Designing a minibinder against a metal-dependent phosphohydrolase

The surface this binder covers, on a metal-dependent phosphohydrolase from Actinomycetota, combines helices bearing aromatic and aliphatic side chains with loops rich in polar and acidic ones. The binder has 72 residues and makes most of its contacts through its first helix. Every structure and every effect on binding described here comes from computation, not measurement.

Target sequence: MTAPEIEIRRAWHRLIGDRHDAALENLFTLHRQPHRRYHTATHVMWVLRHIDDIAPSCDVLDIGTVRAAALFHDAVYDPLSTTNEHDSAKLADAVLAGVGFSSARRGAVHRLILGTAHRPGSTVADVDEQVLVDADLAILGSAPAEYTAYATAVRAEFAHLRGDDWRRGRSAFLRGVLGTPAIFHTHYMATRREARARANVAAELAALETDQ

Starting binder: MSFSSWFFRFMMIHVLKSMKDADEVLEFLIRLAENNPRMRRILEKLLKAHKKNGHMSKEELIAEAMKLLEES

Predicted structure:
């Protein structure tokens, strides 16, 4: 059991208890799938850590649903799918019903997971979604070495794309991100990570354009 | 990353539109399908639609491919 899985198990037990560990072990199995390079248990661990950093300065409505959404948001992941977040939300709903989450709380978790599929420039409806989305995006504002590792890992998840196709698509995406007025939605993240995120994205974009 | 499915859709549209013609679009999708059962199912549906509707243009193939990706 890896250090990220130990930390995630601790978070699971705090949220759900120790009577549903079969579901947790299935989540670990999914996050160990060999096609995952970035979207692993390590990513989930960091999203949970970022939620813990962001949430105290926000008027979070239900921190338990935010943490549940973080645990499940990448549970189904195929880099060549457009429905990953929908499928992850379905899995979360089924598991959380068995754990005893109310229909209202499961609906909130479902909505929050779908929020992690947002496009640049989308309005983020509520504070709980803002916290989760910013936690998920926090890697963009990391130290340059951490950003480079993330970008390399994502490139590897798209190994079926030729270099020219990847450069074209990735460059267009990064230009879109830079074109938005803000990457982060919470004040906490805007003040702490926005400038670095823009610098990291611009540096990757410049590197991609040089390799032409 | 919060953009995972949106990123893939956005990137696919740009890559496909950059291709020369319908043959390059099909060759690209065939290559993706070689190692992905989901893409294989999408390719099979696309080829069925292509045969049913006669020769589809590049633009028609892209539109149908993106429709099938959204539905599956």
């Amino acid at each position: 059991m890896t250090a990220p899985e130990i930390e995630i198990r601790r978070a699971w037990h705090r949220l759900i208890g120790d009577r549903h560990d079969a579901a947790l072990e299935n989540l670990f199995t999914l996050h160990r799938q060999p096609h995952r390079r970035y979207h692993t248990a390590t990513h989930v661990m960091w999203v949970l850590r970022h939620i813990d950093d962001i949430a105290p300065s926000c008027d979070v409505l239900d921190i338990g649903t935010v943490r549940a959404a973080a645990l499940f948001h990448d549970a189904v992941y195929d880099p060549l799918s457009t429905t990953n977040e929908h499928d992850s939300a379905k899995l979360a709903d089924a598991v959380l019903a068995g754990v005893g989450f109310s229909s209202a709380r499961r609906g909130a978790v479902h909505r929050l997971i779908l929020g992690t599929a947002h496009r640049p420039g989308s309005t983020v409806a509520d504070v709980d979604e803002q916290v989760l989305v910013d936690a998920d995006l926090a890697i963009l504002g990391s130290a340059p070495a951490e950003y480079t590792a993330y970008a390399t890992a994502v490139r590897a998840e798209f190994a079926h794309l030729r270099g020219d196709d990847w450069r074209r698509g990735r460059s267009a995406f990064l230009r879109g991100v830079l074109g938005t007025p803000a990457i982060f939605h919470t004040h906490y993240m805007a003040t702490r990570r926005e400038a670095r995120a823009r610098a990291n994205v611009a540096a990757e974009l410049a590197a991609l354009e040089t390799d032409q | 990353m919060s953009f995972s499915s949106w990123f893939f859709r956005f990137m696919m549209i740009h890559v496909l539109k950059s291709m020369k013609d319908a043959d390059e679009v099909l060759e690209f999708l065939i290559r993706l399908a070689e190692n992905n059962p989901r893409m294989r199912r999408i390719l099979e549906k696309l080829l069925k639609a292509h045969k049913k509707n006669g020769h589809m243009s590049k633009e028609e193939l892209i539109a149908e491919a993106m429709k099938l990706l959204e539905e599956s």

Each round edits the template, meaning the best design so far, and is judged against it. All edits are in the binder.

Q: Round 1 makes S4→T in the first helix and M39→F in the third. What is the effect?

A: The pair is computed to be neutral, so the template stays. Threonine keeps serine's hydroxyl and its hydrogen bond to the target's E85, adds one to N84, and touches the target's H39 and Y77. The binder's F39 rests on target L80, as methionine does. Each new side chain preserves the old one's role, and the extra contacts bring no evident gain.

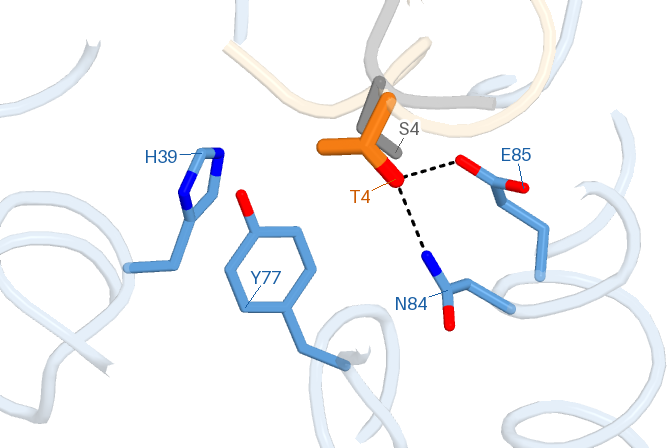
S4→T near target H39, Y77, N84 and E85, with the old side chain gray, the new one orange and target residues blue. Each close-up shows one of several predicted models, with close polar atoms joined by dashes; the text counts only contacts that most of the models share.

Q: Round 2 combines N36→G, in a loop, with E70→A, in the fourth helix. How does it compare?

A: Predicted binding is about the same, and neither edit is kept. Glycine gives up asparagine's hydrogen bond to target D78 and its contact with L80, although the binder's N35 now reaches L80 and may compensate. Position 70 only grazes target T82 and T83 with either side chain.

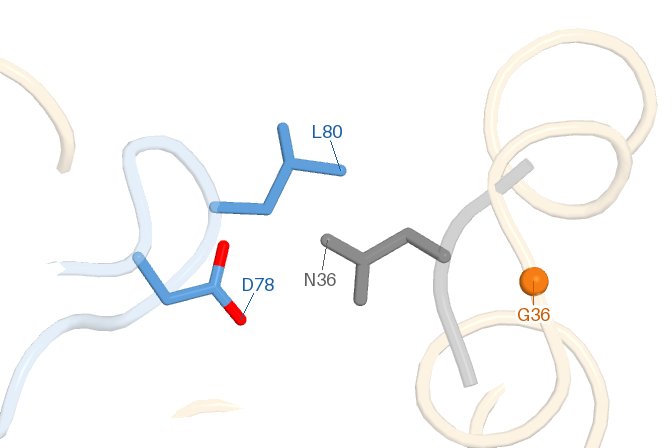
N36→G beside target D78 and L80.

Q: What follows from F7→S in the first helix and R38→Y in the third, in round 3?

A: This design is expected to be a far weaker binder and is discarded. In the template, F7 nestles among target F158, W166, R170 and F173, while R38 lies against target S81. The variant cannot be placed reliably on the target, so its contacts are unknown. Putting a small polar residue in an aromatic pocket is a plausible cause, but removing the arginine may matter too.

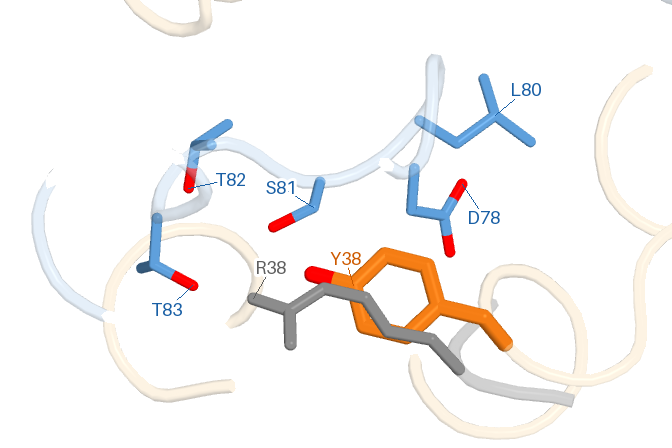
R38→Y with target D78, L80, S81, T82 and T83.

Q: Round 4 pairs the loop edit N35→K with E70→D. How do they fare?

A: They are computed to be favorable, and both enter the template. Position 35 has no lasting contact with the target before or after. Aspartate, one carbon shorter than glutamate, turns a glancing touch into a hydrogen bond with target T82, and the binder's S5 gains one to N84. A better polar fit along this loop is a reasonable inference, though a contribution from K35 cannot be excluded.

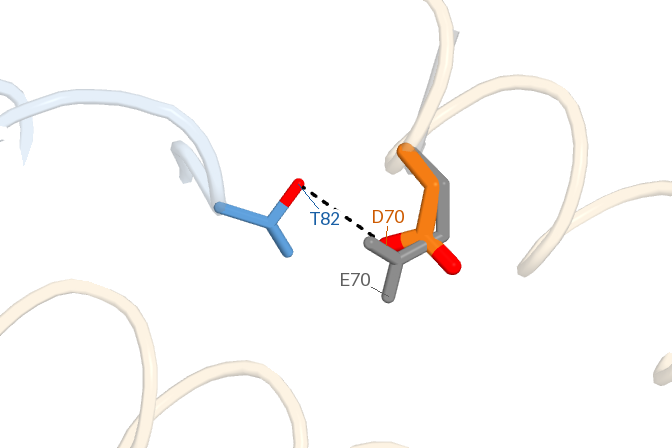
E70→D next to target T82.

Q: In round 5, what does S2→L do at the binder's N-terminus?

A: It makes no clear difference to predicted binding, and serine stays. S2 touches target L137, whereas leucine meets L140 and Y150. Those hydrophobic partners suit leucine, but exchanging one set of contacts for another appears to earn nothing.

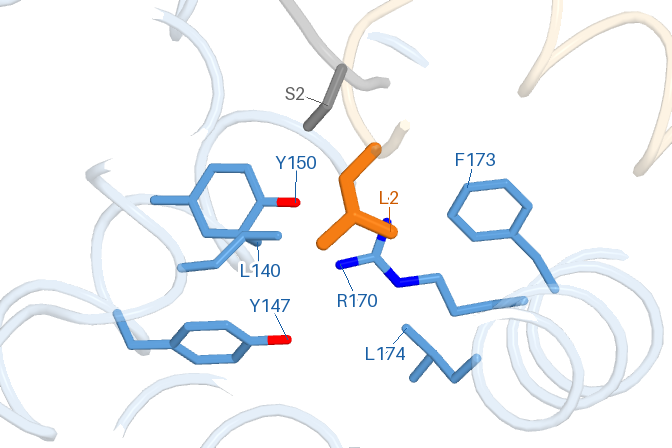
S2→L, with the old binder laid onto the new pose, among target L140, Y147, Y150 and F173.

Q: Round 6 puts F3→R and M11→A into the first helix. What is the result?

A: A much weaker binder is expected, so both are dropped. F3 lies against target F173, while arginine instead forms a salt bridge with D74 and a hydrogen bond to the backbone of T116. Of methionine's target partners, F158, L161, W166 and G169, alanine retains only G169. The new polar bonds probably cannot repay the lost hydrophobic burial, though the cost cannot be divided between the edits.

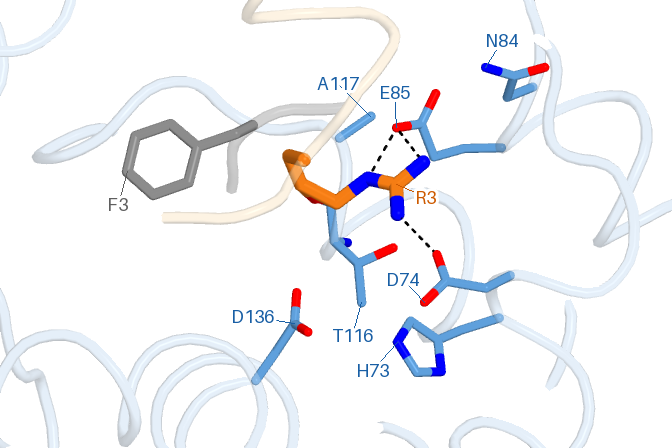
F3→R with target H73, D74, E85, T116 and D136.

Q: How does S18→Y, farther along the first helix, perform in round 7?

A: It is computed to be unfavorable and is left behind. Serine both touches target R168 and hydrogen-bonds to it. Tyrosine keeps the touch but loses the bond, perhaps because its hydroxyl sits too far from the backbone. The bond between the binder's S4 and target E85 also disappears.

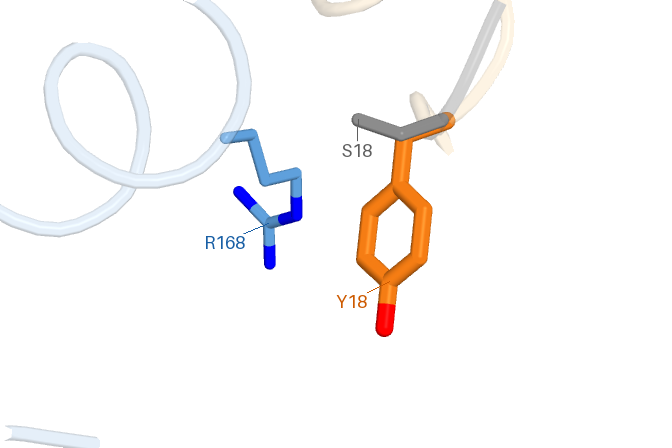
S18→Y beside target R168.

Q: Round 8 tries M39→R on its own. What happens?

A: The edit is computed to be strongly unfavorable, and methionine stays. Arginine still touches target L80 and adds a hydrogen bond to its backbone, but the binder's F3 loses target F173 and its S5 loses the bond to N84. Since phenylalanine is tolerated here in round 1, the position seems to prefer a nonpolar residue, and a charge may unsettle the binder's fold or placement.

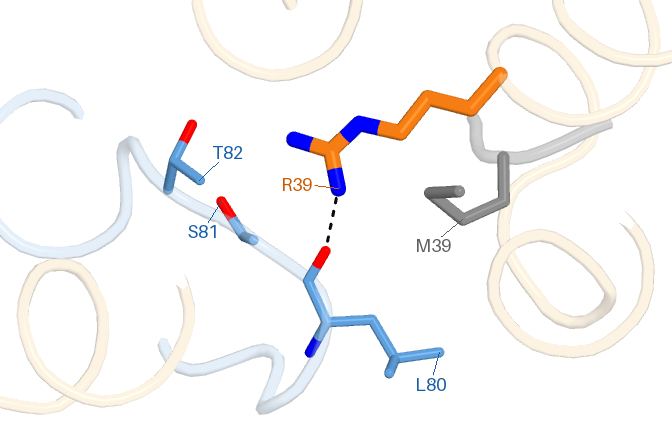
M39→R, with the old binder laid onto the new pose, near target L80, S81 and T82.

Q: Round 9 adds a hydroxyl to a ring with F7→Y. How does the design respond?

A: It is expected to be a weaker binder, and the template is unchanged. Tyrosine keeps target R170 and F173 but loses F158 and W166. Its hydroxyl finds no hydrogen-bond partner on the target, which suggests that this largely hydrophobic pocket accommodates a polar tip poorly.

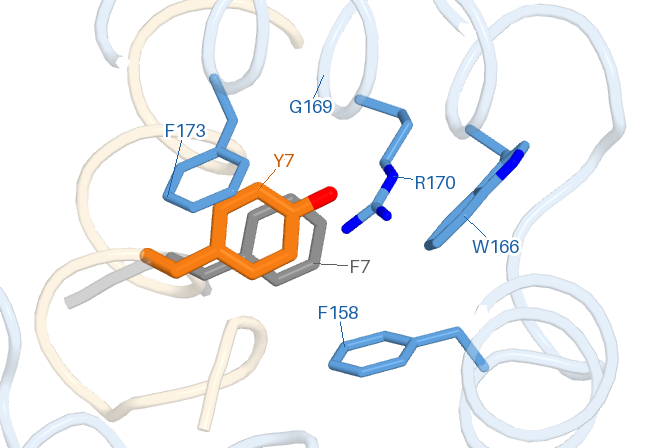
F7→Y among target F158, W166, R170 and F173.

Q: What comes of S5→D in the first helix together with D70→N, in round 10?

A: The combination is computed to be highly unfavorable and is rejected. S5 hydrogen-bonds to target N84, E85 and the backbone of S81. Aspartate bonds to the backbone of T83, N84 and E85, but brings its negative charge close to that of E85. Meanwhile N70 loses the hydrogen bond to target T82. Both the repulsion and the missing bond could contribute.

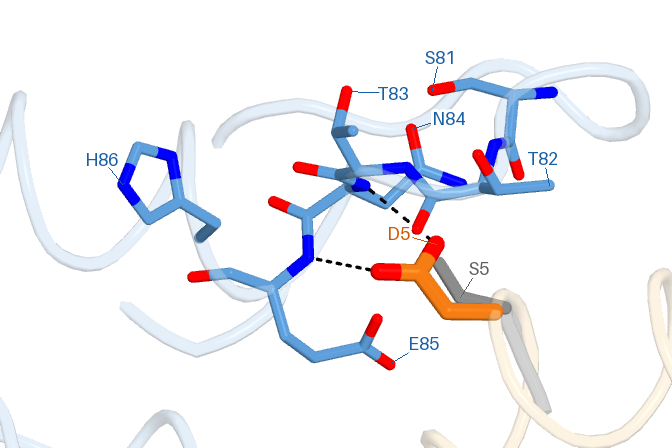
S5→D along the target stretch from S81 to H86.

Q: Round 11 makes W6→Y and F8→Y, both in the first helix. What is the outcome?

A: Expect a weaker binder from this pair, which is not carried forward. Position 6 still meets target R119, P120 and F173, and position 8 still meets P79, L80, S81, T82 and F158. Elsewhere, the binder's S5 loses its bond to the backbone of target S81, and its L32 loses target L80. The edited residues' own contacts do not explain the decline.

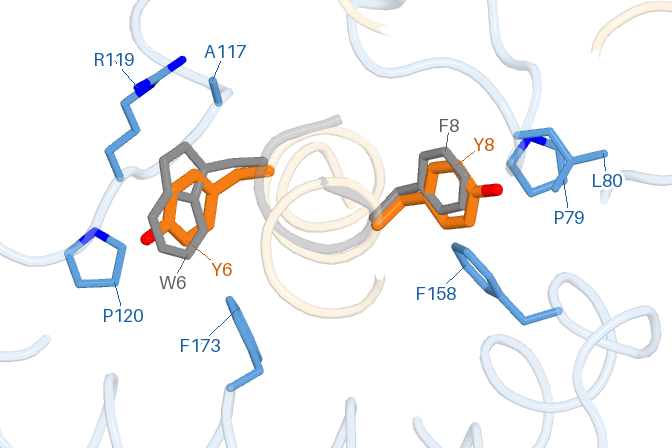
F8→Y and W6→Y with target P79, L80, R119, P120, F158 and F173.

Q: In round 12, how does F7→M compare with the template?

A: The variant is expected to be a stronger binder and becomes the template. Methionine keeps target F158, R170 and F173 while giving up W166. The binder's M11 trades target F158 and L161 for R170, and its F3 gains target H118. A flexible, nonpolar side chain may fit the pocket more comfortably than a rigid ring, letting its neighbors settle.

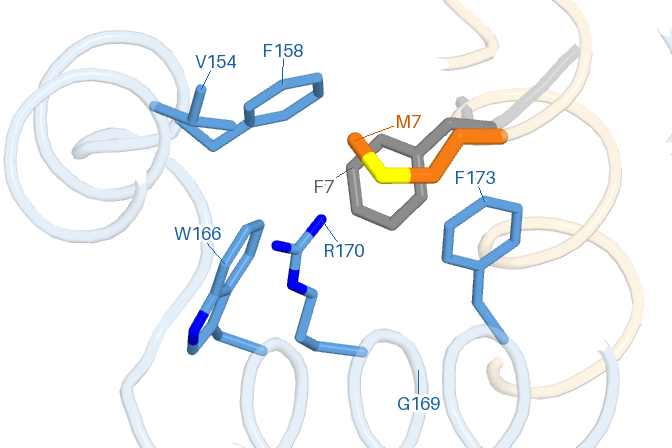
F7→M among target V154, F158, W166, R170 and F173.

Q: Round 13 couples F3→L with F8→W. Where does that leave the design?

A: The pair is computed to be unfavorable, so both phenylalanines remain. Leucine holds target H118, L137 and F173 but loses P120. Tryptophan leaves target T82, reaches P79, H160 and L161, and hydrogen-bonds to the backbone of L80. The smaller residue may underfill its site or the larger may crowd its own, but the contacts do not settle which.

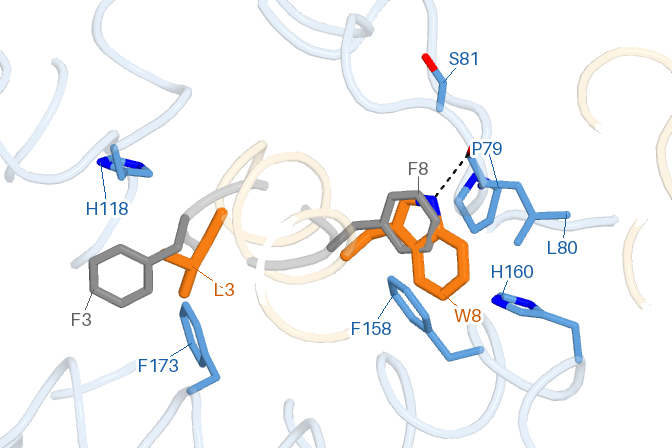
F8→W and F3→L with target P79, L80, S81, H118, F158, H160 and F173.

Q: What do M7→Y and R38→F produce in round 14?

A: They give what is expected to be a far weaker binder, and neither is kept. Y7 touches target F158, R170 and F173, as methionine does, plus W166, yet its hydroxyl again goes unpaired. In this template R38 forms salt bridges with target D78 and D87 and a hydrogen bond with T83. Phenylalanine can make none of these and simply leans on L80 and S81. Tyrosine is already unfavorable alone in round 9, and losing the positive charge probably adds to the cost.

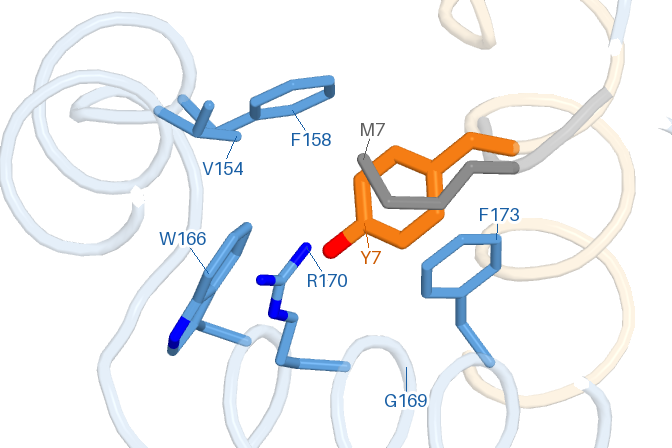
M7→Y among target V154, F158, W166, R170 and F173.

Q: Round 15 joins W6→Y with N36→H. How does this pairing do?

A: It is computed to be favorable, and both edits are adopted. Tyrosine keeps tryptophan's contacts with target R119, P120 and F173. Histidine preserves the hydrogen bond to target D78 and the contact with L80, and its ring also reaches H160. That added reach may help, but neither edit is tested alone. Because W6→Y also features in round 11, the decline there may stem from F8→Y or from the different template.

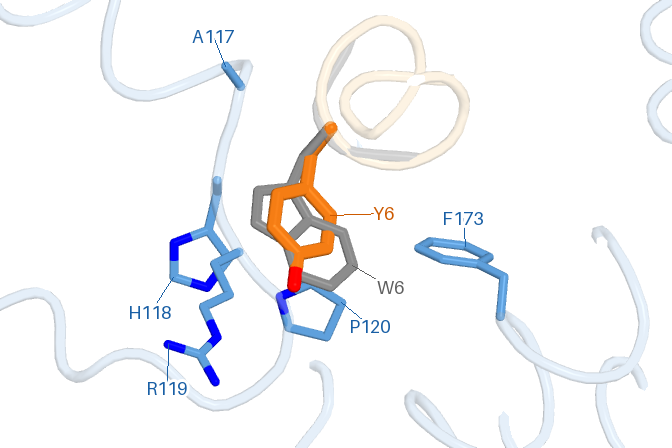
W6→Y with target H118, R119, P120 and F173.

The best design overall comes from round 15 and carries W6→Y, F7→M, N35→K, N36→H and E70→D. It is expected to be a far stronger binder than the start, and its interface is modelled with confidence.

Final binder: MSFSSYMFRFMMIHVLKSMKDADEVLEFLIRLAEKHPRMRRILEKLLKAHKKNGHMSKEELIAEAMKLLDES

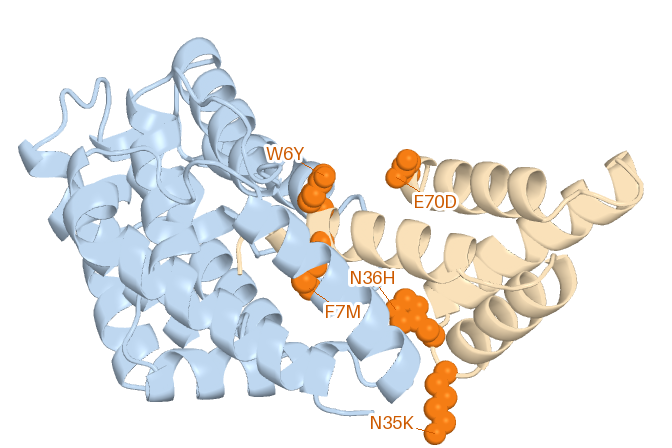
The whole final complex, with the target pale blue, the binder pale orange and the side chains that differ from the start as orange spheres.

The predictions favor a hydrophobic face on the binder's first helix, where positions 3, 6, 7, 8, 10 and 11 cover target L80, P120, L137, F158, W166 and F173. Methionine at 7 has the clearest support, outperforming phenylalanine, which in turn outperforms tyrosine. On the evidence of paired edits, the preferred choices are phenylalanine at 3 and 8, an aromatic ring at 6 and methionine at 11.

Along the target's loop from D78 to E85, the predictions favor well-matched polar groups on the binder: serine at 5, histidine at 36, arginine at 38 and aspartate at 70, with a nonpolar residue at 39 against target L80. Serine also does better than tyrosine at binder position 18. They argue against polar groups at 7, arginine at 39 and, less certainly, an acid facing target E85 or an aromatic ring at 38. A new hydrogen bond or salt bridge is not in itself enough to improve predicted binding.